A nanobody on a LAGLIDADG homing endonuclease, one step at a time

The surface to picture is a greasy patch with charged edges. On the target, a LAGLIDADG homing endonuclease from Coccomyxa viridis, helices supply Ile13, Leu17, Met58, Phe59, Ile81 and Phe86, and around them stand Lys16, Glu57, Arg82 and Arg85. A nearby stretch with Ser105, Met106 and Pro107 completes the area the binder covers. The family consists of DNA-cutting enzymes named for a conserved sequence motif.

Target sequence: MGRYQHKMDSEDIVDKLRYVAGFFDIAGDARIEKGTRLLVSIDRPLASRPNLMRIKEMFGGLVLPSTRGWCVWKVYDDDAIRFVRFIKPHTRIKRRQLEAAEGFSMPASDIRLRRAA

The binder was a nanobody, a single antibody domain that reaches its target mainly through three loops. Its residues are numbered straight along the chain.

Starting binder sequence: QVQLVESGGGPVEAGGSLRLSCAASGRMILPYAMAWFRQAPGKEREFLSVLSMIDGSTSIADSVKGRFTMSRDPAKITVYLQMNGLKPEDTAVYYCAALYDVFATDLPDENYYDDWGQGTQVTVSS

Here is the predicted structure of the unmutated complex.
């Protein structure tokens, strides 16, 4: 449990992002599910469900029960990429995992198209 | 459903200043970017400014550069447009918009924007 459990209700968005990045560094995962979909998740005990609900408020997705006594926040695809881009600058442990997830989601052809537009 | 709400419009004399605000009417997930557009009577909607919600960086249209600046509230999903040196040609309905598409690379293109406010009228008298 983070030192500032109620930090998610703080006034400053940057402080909220740092707090969420801390949760991700401890309990987060970003992976390509079945080689086709980016999935971002954060697994926590049920007592932390309010923190996961705050993350859902910021980034969308779903908060679901998982194994006994636990819950998970999940987000897919474009919502997951947006999450990664918001929190990556604030992560310390899992930054390379987030960089890999971001690289999967930005193919070279998309880069050319966006510059032309 | 969340609605963006613009405020701060109204009548102003030429040379005057106004500050527009745009806030969510309810809870809103973090957009990737937020932007200001305007539409004068009988004209197409015109891009004015965009702000990245990731790092707060801004870009502004040449037509209003030096007169208009965009900023955000550090605590809320709220953005501002400071308009100085207003001219009768600035008379328009001003719109706020939010973009969620992480693949959008032409941020002045209004078609990338997912959520829009209903607009606020700015009227600049001579």
């Amino acid at each position: 449990m983070g030192r500032y459990q109620h930090k998610m209700d703080s006034e400053d968005i940057v402080d909220k992002l740092r707090y969420v990045a801390g949760f991700f560094d401890i309990a987060g995962d970003a992976r390509i599910e079945k080689g086709t979909r980016l999935l971002v998740s954060i697994d926590r005990p049920l007592a932390s469900r309010p923190n996961l609900m705050r993350i859902k408020e910021m980034f969308g997705g779903l908060v679901l029960p998982s194994t006994r006594g636990w819950c998970v926040w999940k987000v897919y695809d474009d919502d997951a990429i947006r999450f990664v881009r918001f929190i990556k600058p604030h992560t310390r442990i899992k930054r390379r995992q987030l960089e890999a997830a971001e690289g999967f989601s930005m193919p070279a052809s998309d880069i050319r198209l966006r510059r032309a537009a | 459903q969340v609605q963006l709400v613009e405020s701060g419009g109204g009548p102003v004399e030429a040379g005057g200043s106004l500050r527009l605000s745009c806030a969510a009417s309810g809870r809103m997930i973090l957009p990737y970017a937020m932007a200001w557009f305007r539409q004068a009577p009988g004209k197409e909607r015109e891009f004015l400014s965009v702000l990245s919600m990731i790092d707060g960086s801004t870009s502004i249209a040449d037509s209003v550069k030096g007169r208009f600046t965009m900023s955000r509230d550090p605590a809320k999903i709220t953005v501002y447009l400071q308009m100085n040196g207003l001219k009768p040609e600035d008379t328009a309905v001003y719109y706020c918009a939010a973009l969620y598409d992480v693949f959008a690379t032409d941020l002045p293109d209004e078609n990338y924007y997912d959520d829009w406010g209903q607009g606020t009228q700015v009227t600049v008298s001579s």

The structures were modelled, and every effect reported here rests on how a structure prediction model rated the interface, not on a laboratory measurement. At each step, swaps were made in the best design so far, called the reference.

Step 1 put glutamine in place of Pro31 and aspartate in place of Tyr32, neighbors in the binder's first loop. Pro31 had only grazed the target's Arg82 and Phe86, and Tyr32 its Arg82 and Arg85. The predicted change in binding was a large decrease, so the reference stayed as it was. The model could not settle on a placement for the variant. Aspartate might look welcome beside two arginines, so simple charge does not explain the result.

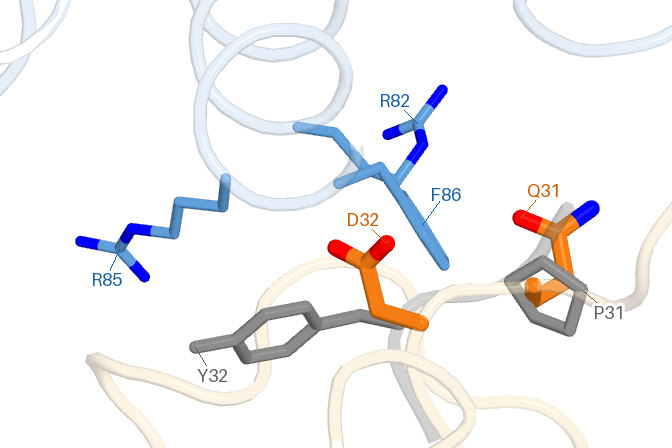
Close-up of glutamine in place of Pro31 and aspartate in place of Tyr32, laid onto the earlier design's pose, with the old side chains gray, the new ones orange and the target's Arg82, Arg85 and Phe86 blue. Throughout, dashed lines are the polar contacts of just the one model drawn; some don't hold up in repeat predictions, and the text doesn't count them.

Step 2 put tryptophan in place of Ile29 in the first loop and glutamine in place of Ile54 in the second. Ile29 had rested against the target's Met58 and Phe59, and Ile54 against its Arg85 and Phe86. With both swaps made, the binder's predicted affinity slipped badly, and neither was kept. No reliable placement emerged. Tryptophan's bulk may have been too much for the space at 29, though the glutamine could equally be to blame.

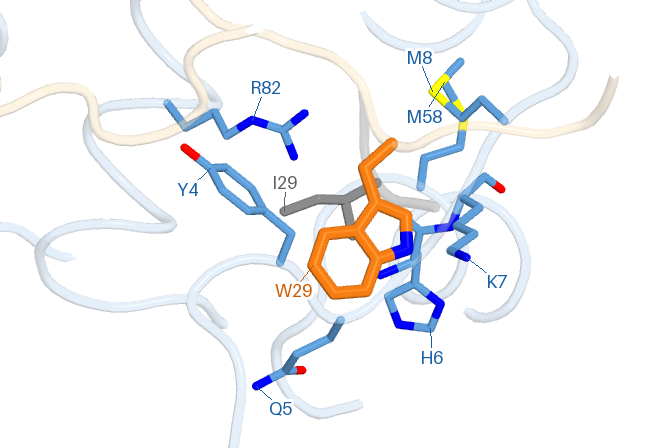
Close-up of tryptophan in place of Ile29, with the target's Tyr4 to Met8, Met58 and Arg82.

Step 3 returned to the first loop, with valine in place of Pro31 and phenylalanine in place of Tyr32. The old residues had the same light contacts with the target's Arg82, Arg85 and Phe86 as before. Together the swaps made predicted binding much weaker, and the reference was unchanged. Again the model was unsure where the binder sat. Phenylalanine differs from tyrosine only by a missing hydroxyl, and the contacts do not say which swap did the harm.

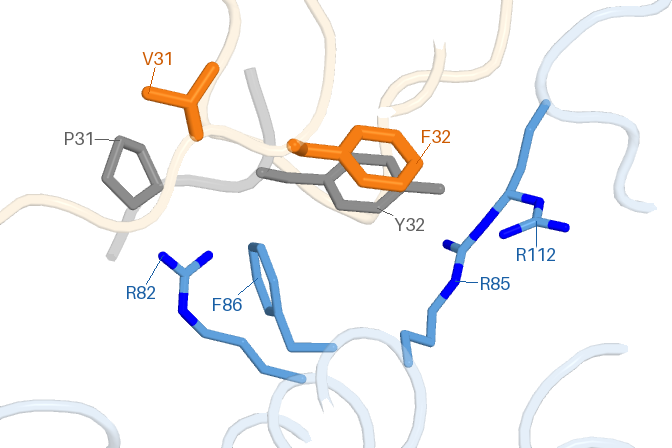
Close-up of valine in place of Pro31 and phenylalanine in place of Tyr32, with the target's Arg82, Arg85, Phe86 and Arg112.

Step 4 put valine in place of Leu30 in the first loop and isoleucine in place of Thr105 in the third. Leu30 had nestled against the target's Ile13 and Phe86, while its backbone hydrogen-bonded to the backbone of Met58 and to Arg82. Thr105 had no steady contact. The variant was one to drop, predicted to bind far worse, and its pose could not be trusted. Valine is shorter than leucine, so it may have filled the greasy spot less well.

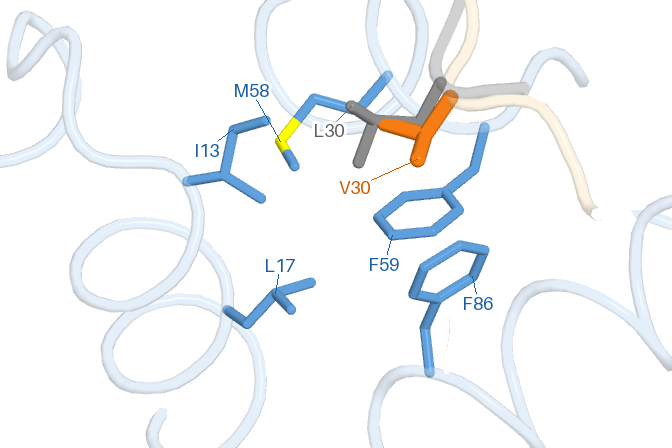
Close-up of valine in place of Leu30, with the target's Ile13, Leu17, Met58, Phe59 and Phe86.

Step 5 put glutamine in place of Ile29, which lay on the target's Met58 and Phe59, and glutamine in place of Thr105, which still touched nothing steadily. The pair seemed to hurt predicted binding, by a wide margin, and was set aside. This time the pose was readable. Gln29 lay against Phe59 and Gly60 and hydrogen-bonded to Arg82, but Met58 was no longer covered, and the backbone hydrogen bond from the binder's Tyr100 to Arg82 was gone. Gln105 made no steady contact. A polar side chain was probably a poor substitute among greasy neighbors, even with a new hydrogen bond.

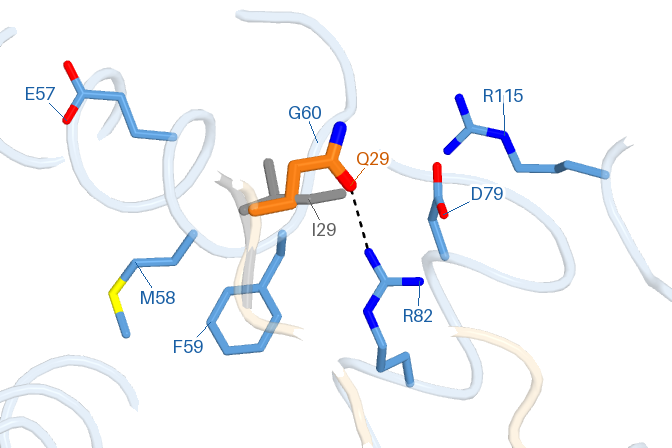
Close-up of glutamine in place of Ile29, with the target's Glu57, Met58, Phe59, Gly60, Asp79, Arg82 and Arg115.

Step 6 put leucine in place of Ile29 and asparagine in place of Asp101 in the third loop. Ile29 had its usual contacts with Met58 and Phe59, while Asp101 sat close to the target's Asp78, negative facing negative. The predicted change in binding was an increase, and both swaps entered the reference. Leu29 covered Met58, Phe59 and also Gly60. Asn101 made no steady contact, and Tyr100 lost its backbone hydrogen bond to Arg82. Removing the like charge may have helped, but the leucine may deserve the credit instead.

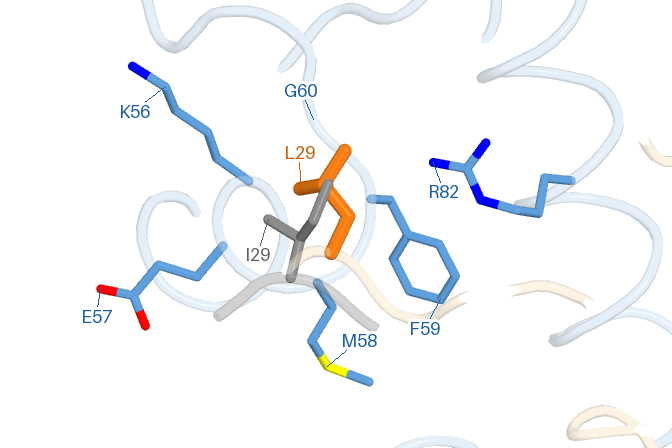
Close-up of leucine in place of Ile29, with the target's Lys56, Glu57, Met58, Phe59, Gly60 and Arg82.

Step 7 stayed in the third loop, with tryptophan in place of Tyr100 and histidine in place of Tyr112. Tyr100 had lain against the target's Arg82, and Tyr112 had touched nothing steadily. With these swaps the predicted affinity slipped, and the reference was kept. Trp100 still lay against Arg82, and His112 made no steady contact. The listed contacts were unchanged, so they do not explain the loss.

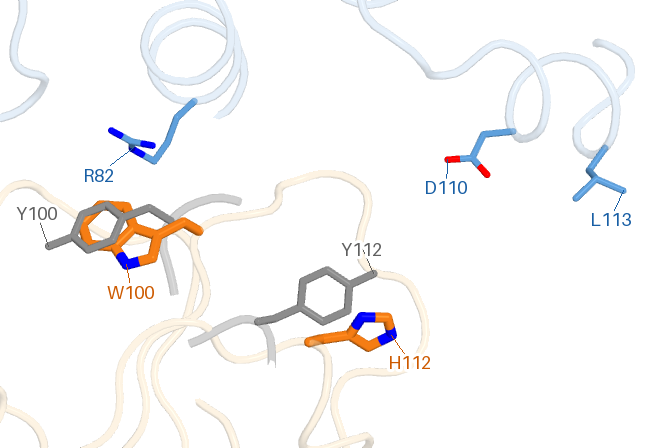
Close-up of tryptophan in place of Tyr100 and histidine in place of Tyr112, with the target's Arg82, Asp110 and Leu113.

Step 8 moved to the second loop, with arginine in place of Ser52 and valine in place of Ile54. Ser52 had no steady contact, and Ile54 leaned on the target's Arg85 and Phe86. The swaps made predicted binding stronger, and both were carried forward. Val54 touched only Phe86, and Arg52 made no steady contact. Contact at 54 had actually shrunk, so the gain has no visible explanation here.

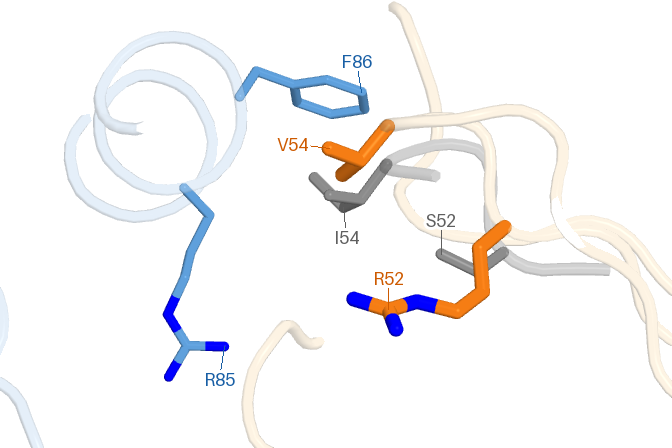
Close-up of arginine in place of Ser52 and valine in place of Ile54, with the target's Arg85 and Phe86.

Step 9 put glutamate in place of Pro31 and histidine in place of Tyr32. In the current reference, Pro31 grazed the target's Phe86, and Tyr32 lightly met Arg82, Arg85 and Phe86. This was a variant to drop, predicted to bind far worse, and the model gave it no dependable placement. The old contacts were too slight to explain so large a loss.

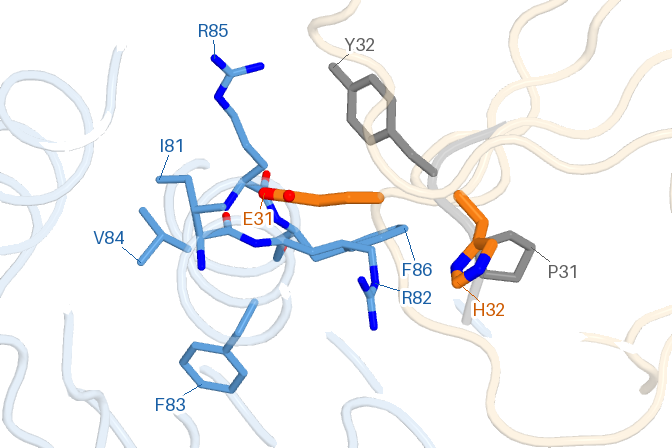
Close-up of glutamate in place of Pro31 and histidine in place of Tyr32, laid onto the earlier design's pose, with the target's Ile81 through Phe86.

Step 10 put isoleucine back in place of Leu29 and valine in place of Tyr32. Leu29 had covered the target's Met58, Phe59 and Gly60, and Tyr32 had its light contacts with Arg82, Arg85 and Phe86. The pair seemed to hurt predicted binding, and the reference stood. Ile29 no longer reached Gly60, while Val32 settled on Arg82. The binder's Arg27 now lay against Glu57, and Tyr100 regained its backbone hydrogen bond to Arg82. In exchange, Leu30 lost its backbone hydrogen bond to Arg82, Val102 its contact with Arg85, and Phe103 its contact with Ser105. Those losses may have outweighed the gains.

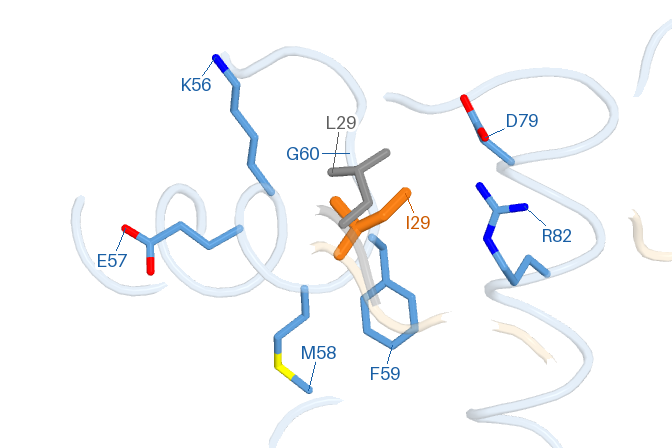
Close-up of isoleucine in place of Leu29, with the target's Lys56, Glu57, Met58, Phe59, Gly60, Asp79 and Arg82.

Step 11 put tryptophan in place of Leu30 and glutamate in place of Val102 in the third loop. Leu30 now touched the target's Ile13, Met58, Phe59 and Phe86, with its backbone bonds to Met58 and Arg82. Val102 lay on Ile81, Arg82 and Arg85, and its backbone hydrogen-bonded to Arg85. The predicted change in binding was a large decrease, so neither swap was kept, and the new pose was unreliable. Tryptophan may simply be too large for leucine's place, though the glutamate is also a suspect.

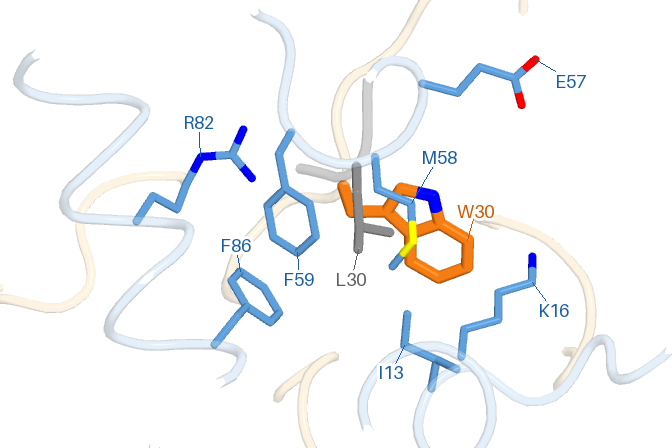
Close-up of tryptophan in place of Leu30, with the target's Ile13, Lys16, Glu57, Met58, Phe59, Arg82 and Phe86.

Step 12 put phenylalanine in place of both Leu30, with the same contacts as in the last step, and Tyr100, which lay on Arg82. The predicted affinity slipped, and the reference was unchanged. Phe30 kept all of leucine's contacts, including the backbone bonds, and added the target's Leu17. Phe100 still lay on Arg82, and Tyr32 now rested on Arg85, but Val102 lost its contact there. That loss may matter. The step also shows that more contact need not mean better predicted binding.

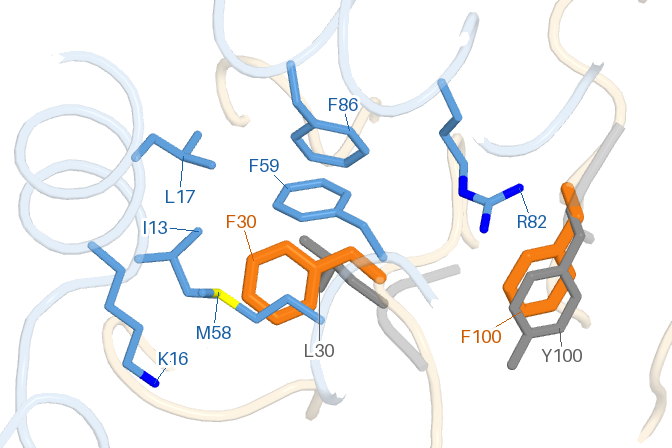
Close-up of phenylalanine in place of Leu30 and of Tyr100, with the target's Ile13, Lys16, Leu17, Met58, Phe59, Arg82 and Phe86.

Step 13 put glutamate in place of Leu30, amid its greasy neighbors, and glutamine in place of Tyr100, on the target's Arg82. Together they made predicted binding much weaker, and were not kept. The model could not place the variant with any assurance. A negative charge among nonpolar side chains is a likely cause, though not one this pair can isolate.

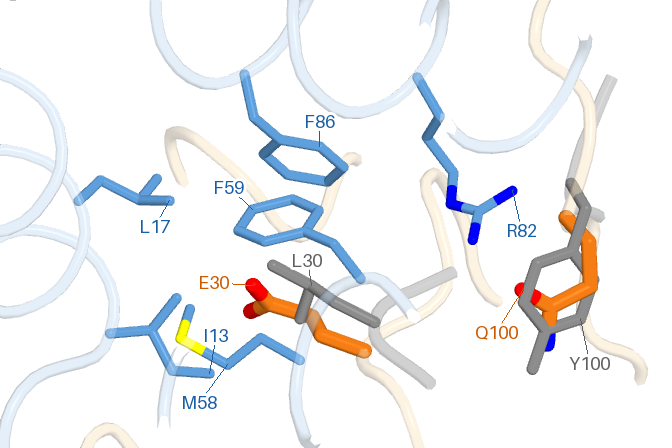
Close-up of glutamate in place of Leu30 and glutamine in place of Tyr100, laid onto the earlier design's pose, with the target's Ile13, Leu17, Met58, Phe59, Arg82 and Phe86.

Step 14 put tryptophan in place of Tyr32 and aspartate in place of Val54. Tyr32 had made only light contact with the target's Arg82, Arg85 and Phe86, and Val54 had touched Phe86. The variant was a keeper, predicted to bind better, and both swaps joined the reference. Trp32 now lay firmly against Arg85 and Phe86, and Asp54 still touched Phe86. Tryptophan's larger aromatic surface may account for the gain, but the aspartate's share is unknown.

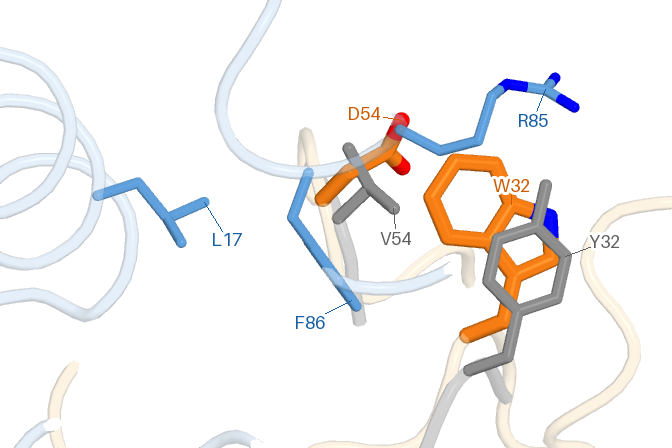
Close-up of tryptophan in place of Tyr32 and aspartate in place of Val54, with the target's Leu17, Arg85 and Phe86.

Step 15 put glutamine in place of Leu30, whose contacts were as before, and proline in place of Phe103 in the third loop. Phe103 had covered the target's Ile81, Ser105, Met106 and Pro107. The pair seemed to hurt predicted binding severely, and the reference stayed put. No trustworthy pose came back. Proline lacks the aromatic ring that had covered this area, which may be part of the reason, alongside a polar group at 30.

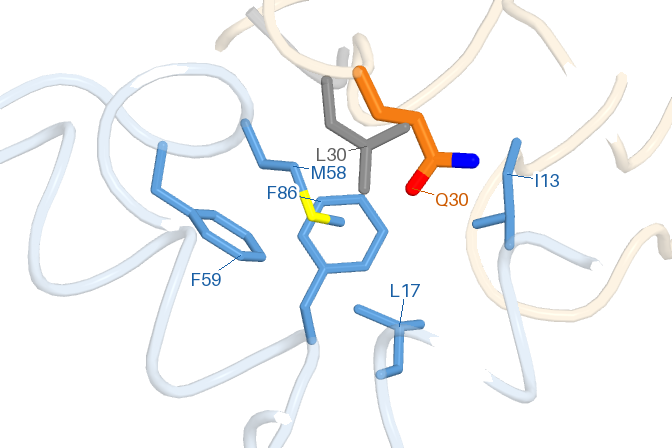
Close-up of glutamine in place of Leu30, laid onto the earlier design's pose, with the target's Ile13, Leu17, Met58, Phe59 and Phe86.

Step 16 put glutamate in place of Thr105 and tryptophan in place of Tyr112, two third-loop positions without steady contact. The predicted change in binding was close to none, and the reference was left alone. Glu105 still touched nothing steadily, while Trp112 reached the target's Ile111 and Arg115. The added contact apparently brought little benefit.

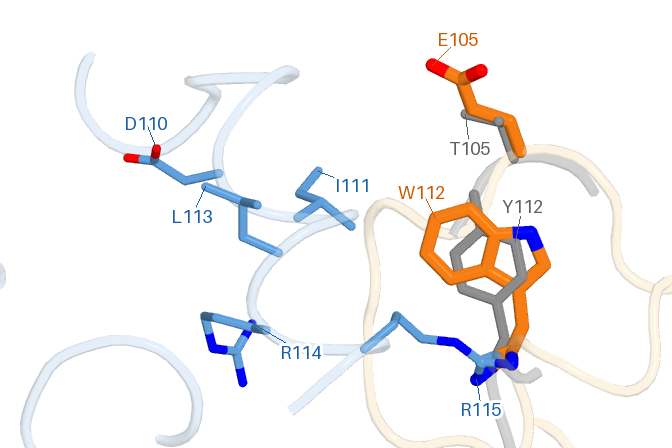
Close-up of glutamate in place of Thr105 and tryptophan in place of Tyr112, with the target's Asp110, Ile111, Leu113, Arg114 and Arg115.

Step 17 put tyrosine back in place of Trp32, which lay on the target's Arg85 and Phe86, and tryptophan in place of Met53, which touched Phe86 from the second loop. With both swaps the predicted affinity slipped a long way, and neither was kept. Tyr32 hydrogen-bonded to Arg85 but lost its packing, while Trp53 lay on Ile13 and Phe86. The binder's Arg52 also ended up close to Arg85, and that meeting of positive charges may have contributed.

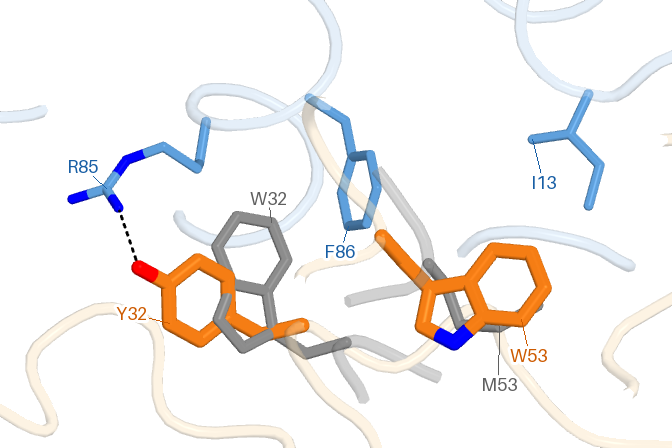
Close-up of tyrosine in place of Trp32 and tryptophan in place of Met53, with the target's Ile13, Arg85 and Phe86.

Step 18 put phenylalanine in place of Leu29, which covered the target's Met58, Phe59 and Gly60, and tryptophan in place of Pro31, which grazed Phe86. The swaps made predicted binding much weaker, and the reference held. The model found no placement it could support. Two larger side chains so close together may have been hard to fit.

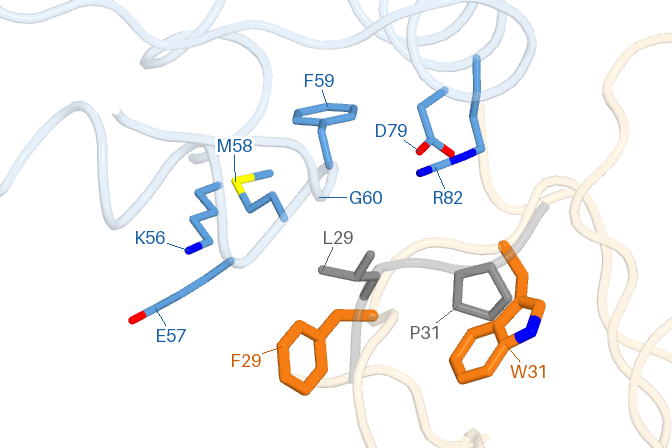
Close-up of phenylalanine in place of Leu29 and tryptophan in place of Pro31, with the target's Lys56, Glu57, Met58, Phe59, Gly60, Asp79 and Arg82.

The best design overall was therefore the reference from step 14, with Leu29, Trp32, Arg52, Asp54 and Asn101. It was predicted to bind far better than the starting binder.

Final binder sequence: QVQLVESGGGPVEAGGSLRLSCAASGRMLLPWAMAWFRQAPGKEREFLSVLRMDDGSTSIADSVKGRFTMSRDPAKITVYLQMNGLKPEDTAVYYCAALYNVFATDLPDENYYDDWGQGTQVTVSS

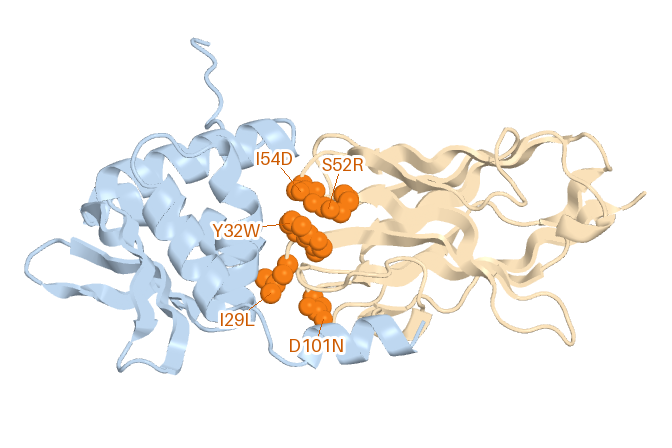
The whole final complex, with the target pale blue, the binder pale orange, and the side chains that differ from the start shown as orange spheres.

What does this target want from a binder? The predictions favor a greasy first loop. Leucine at 30 is the center of it, set among Ile13, Met58, Phe59 and Phe86. Shorter, larger, polar and charged replacements all came out worse, though always with a partner swap. At 29 a medium-sized nonpolar side chain is favored, with leucine in the best design, while glutamine and the large aromatics appeared only in losing pairs. At 32 tryptophan is favored, lying on Arg85 and Phe86. Pro31 touches little, yet every pair that replaced it lost heavily, so it is best left alone.

In the second loop, Met53 is worth keeping against Phe86. Position 54 is more tolerant, since valine and aspartate both appeared in improved designs, and what Arg52 contributes remains unclear. In the third loop, the predictions favor tyrosine at 100 against Arg82, a nonpolar valine at 102 beside Ile81, and an aromatic phenylalanine at 103 over Ile81, Met106 and Pro107. The evidence at 102 and 103 is a single paired swap each. Avoid a negative charge facing Asp78, where asparagine at 101 was part of a gain, and be wary of positive charge pressed against Arg85. Above all, avoid polar or charged side chains at 30, and do not count on added contacts alone to improve predicted binding.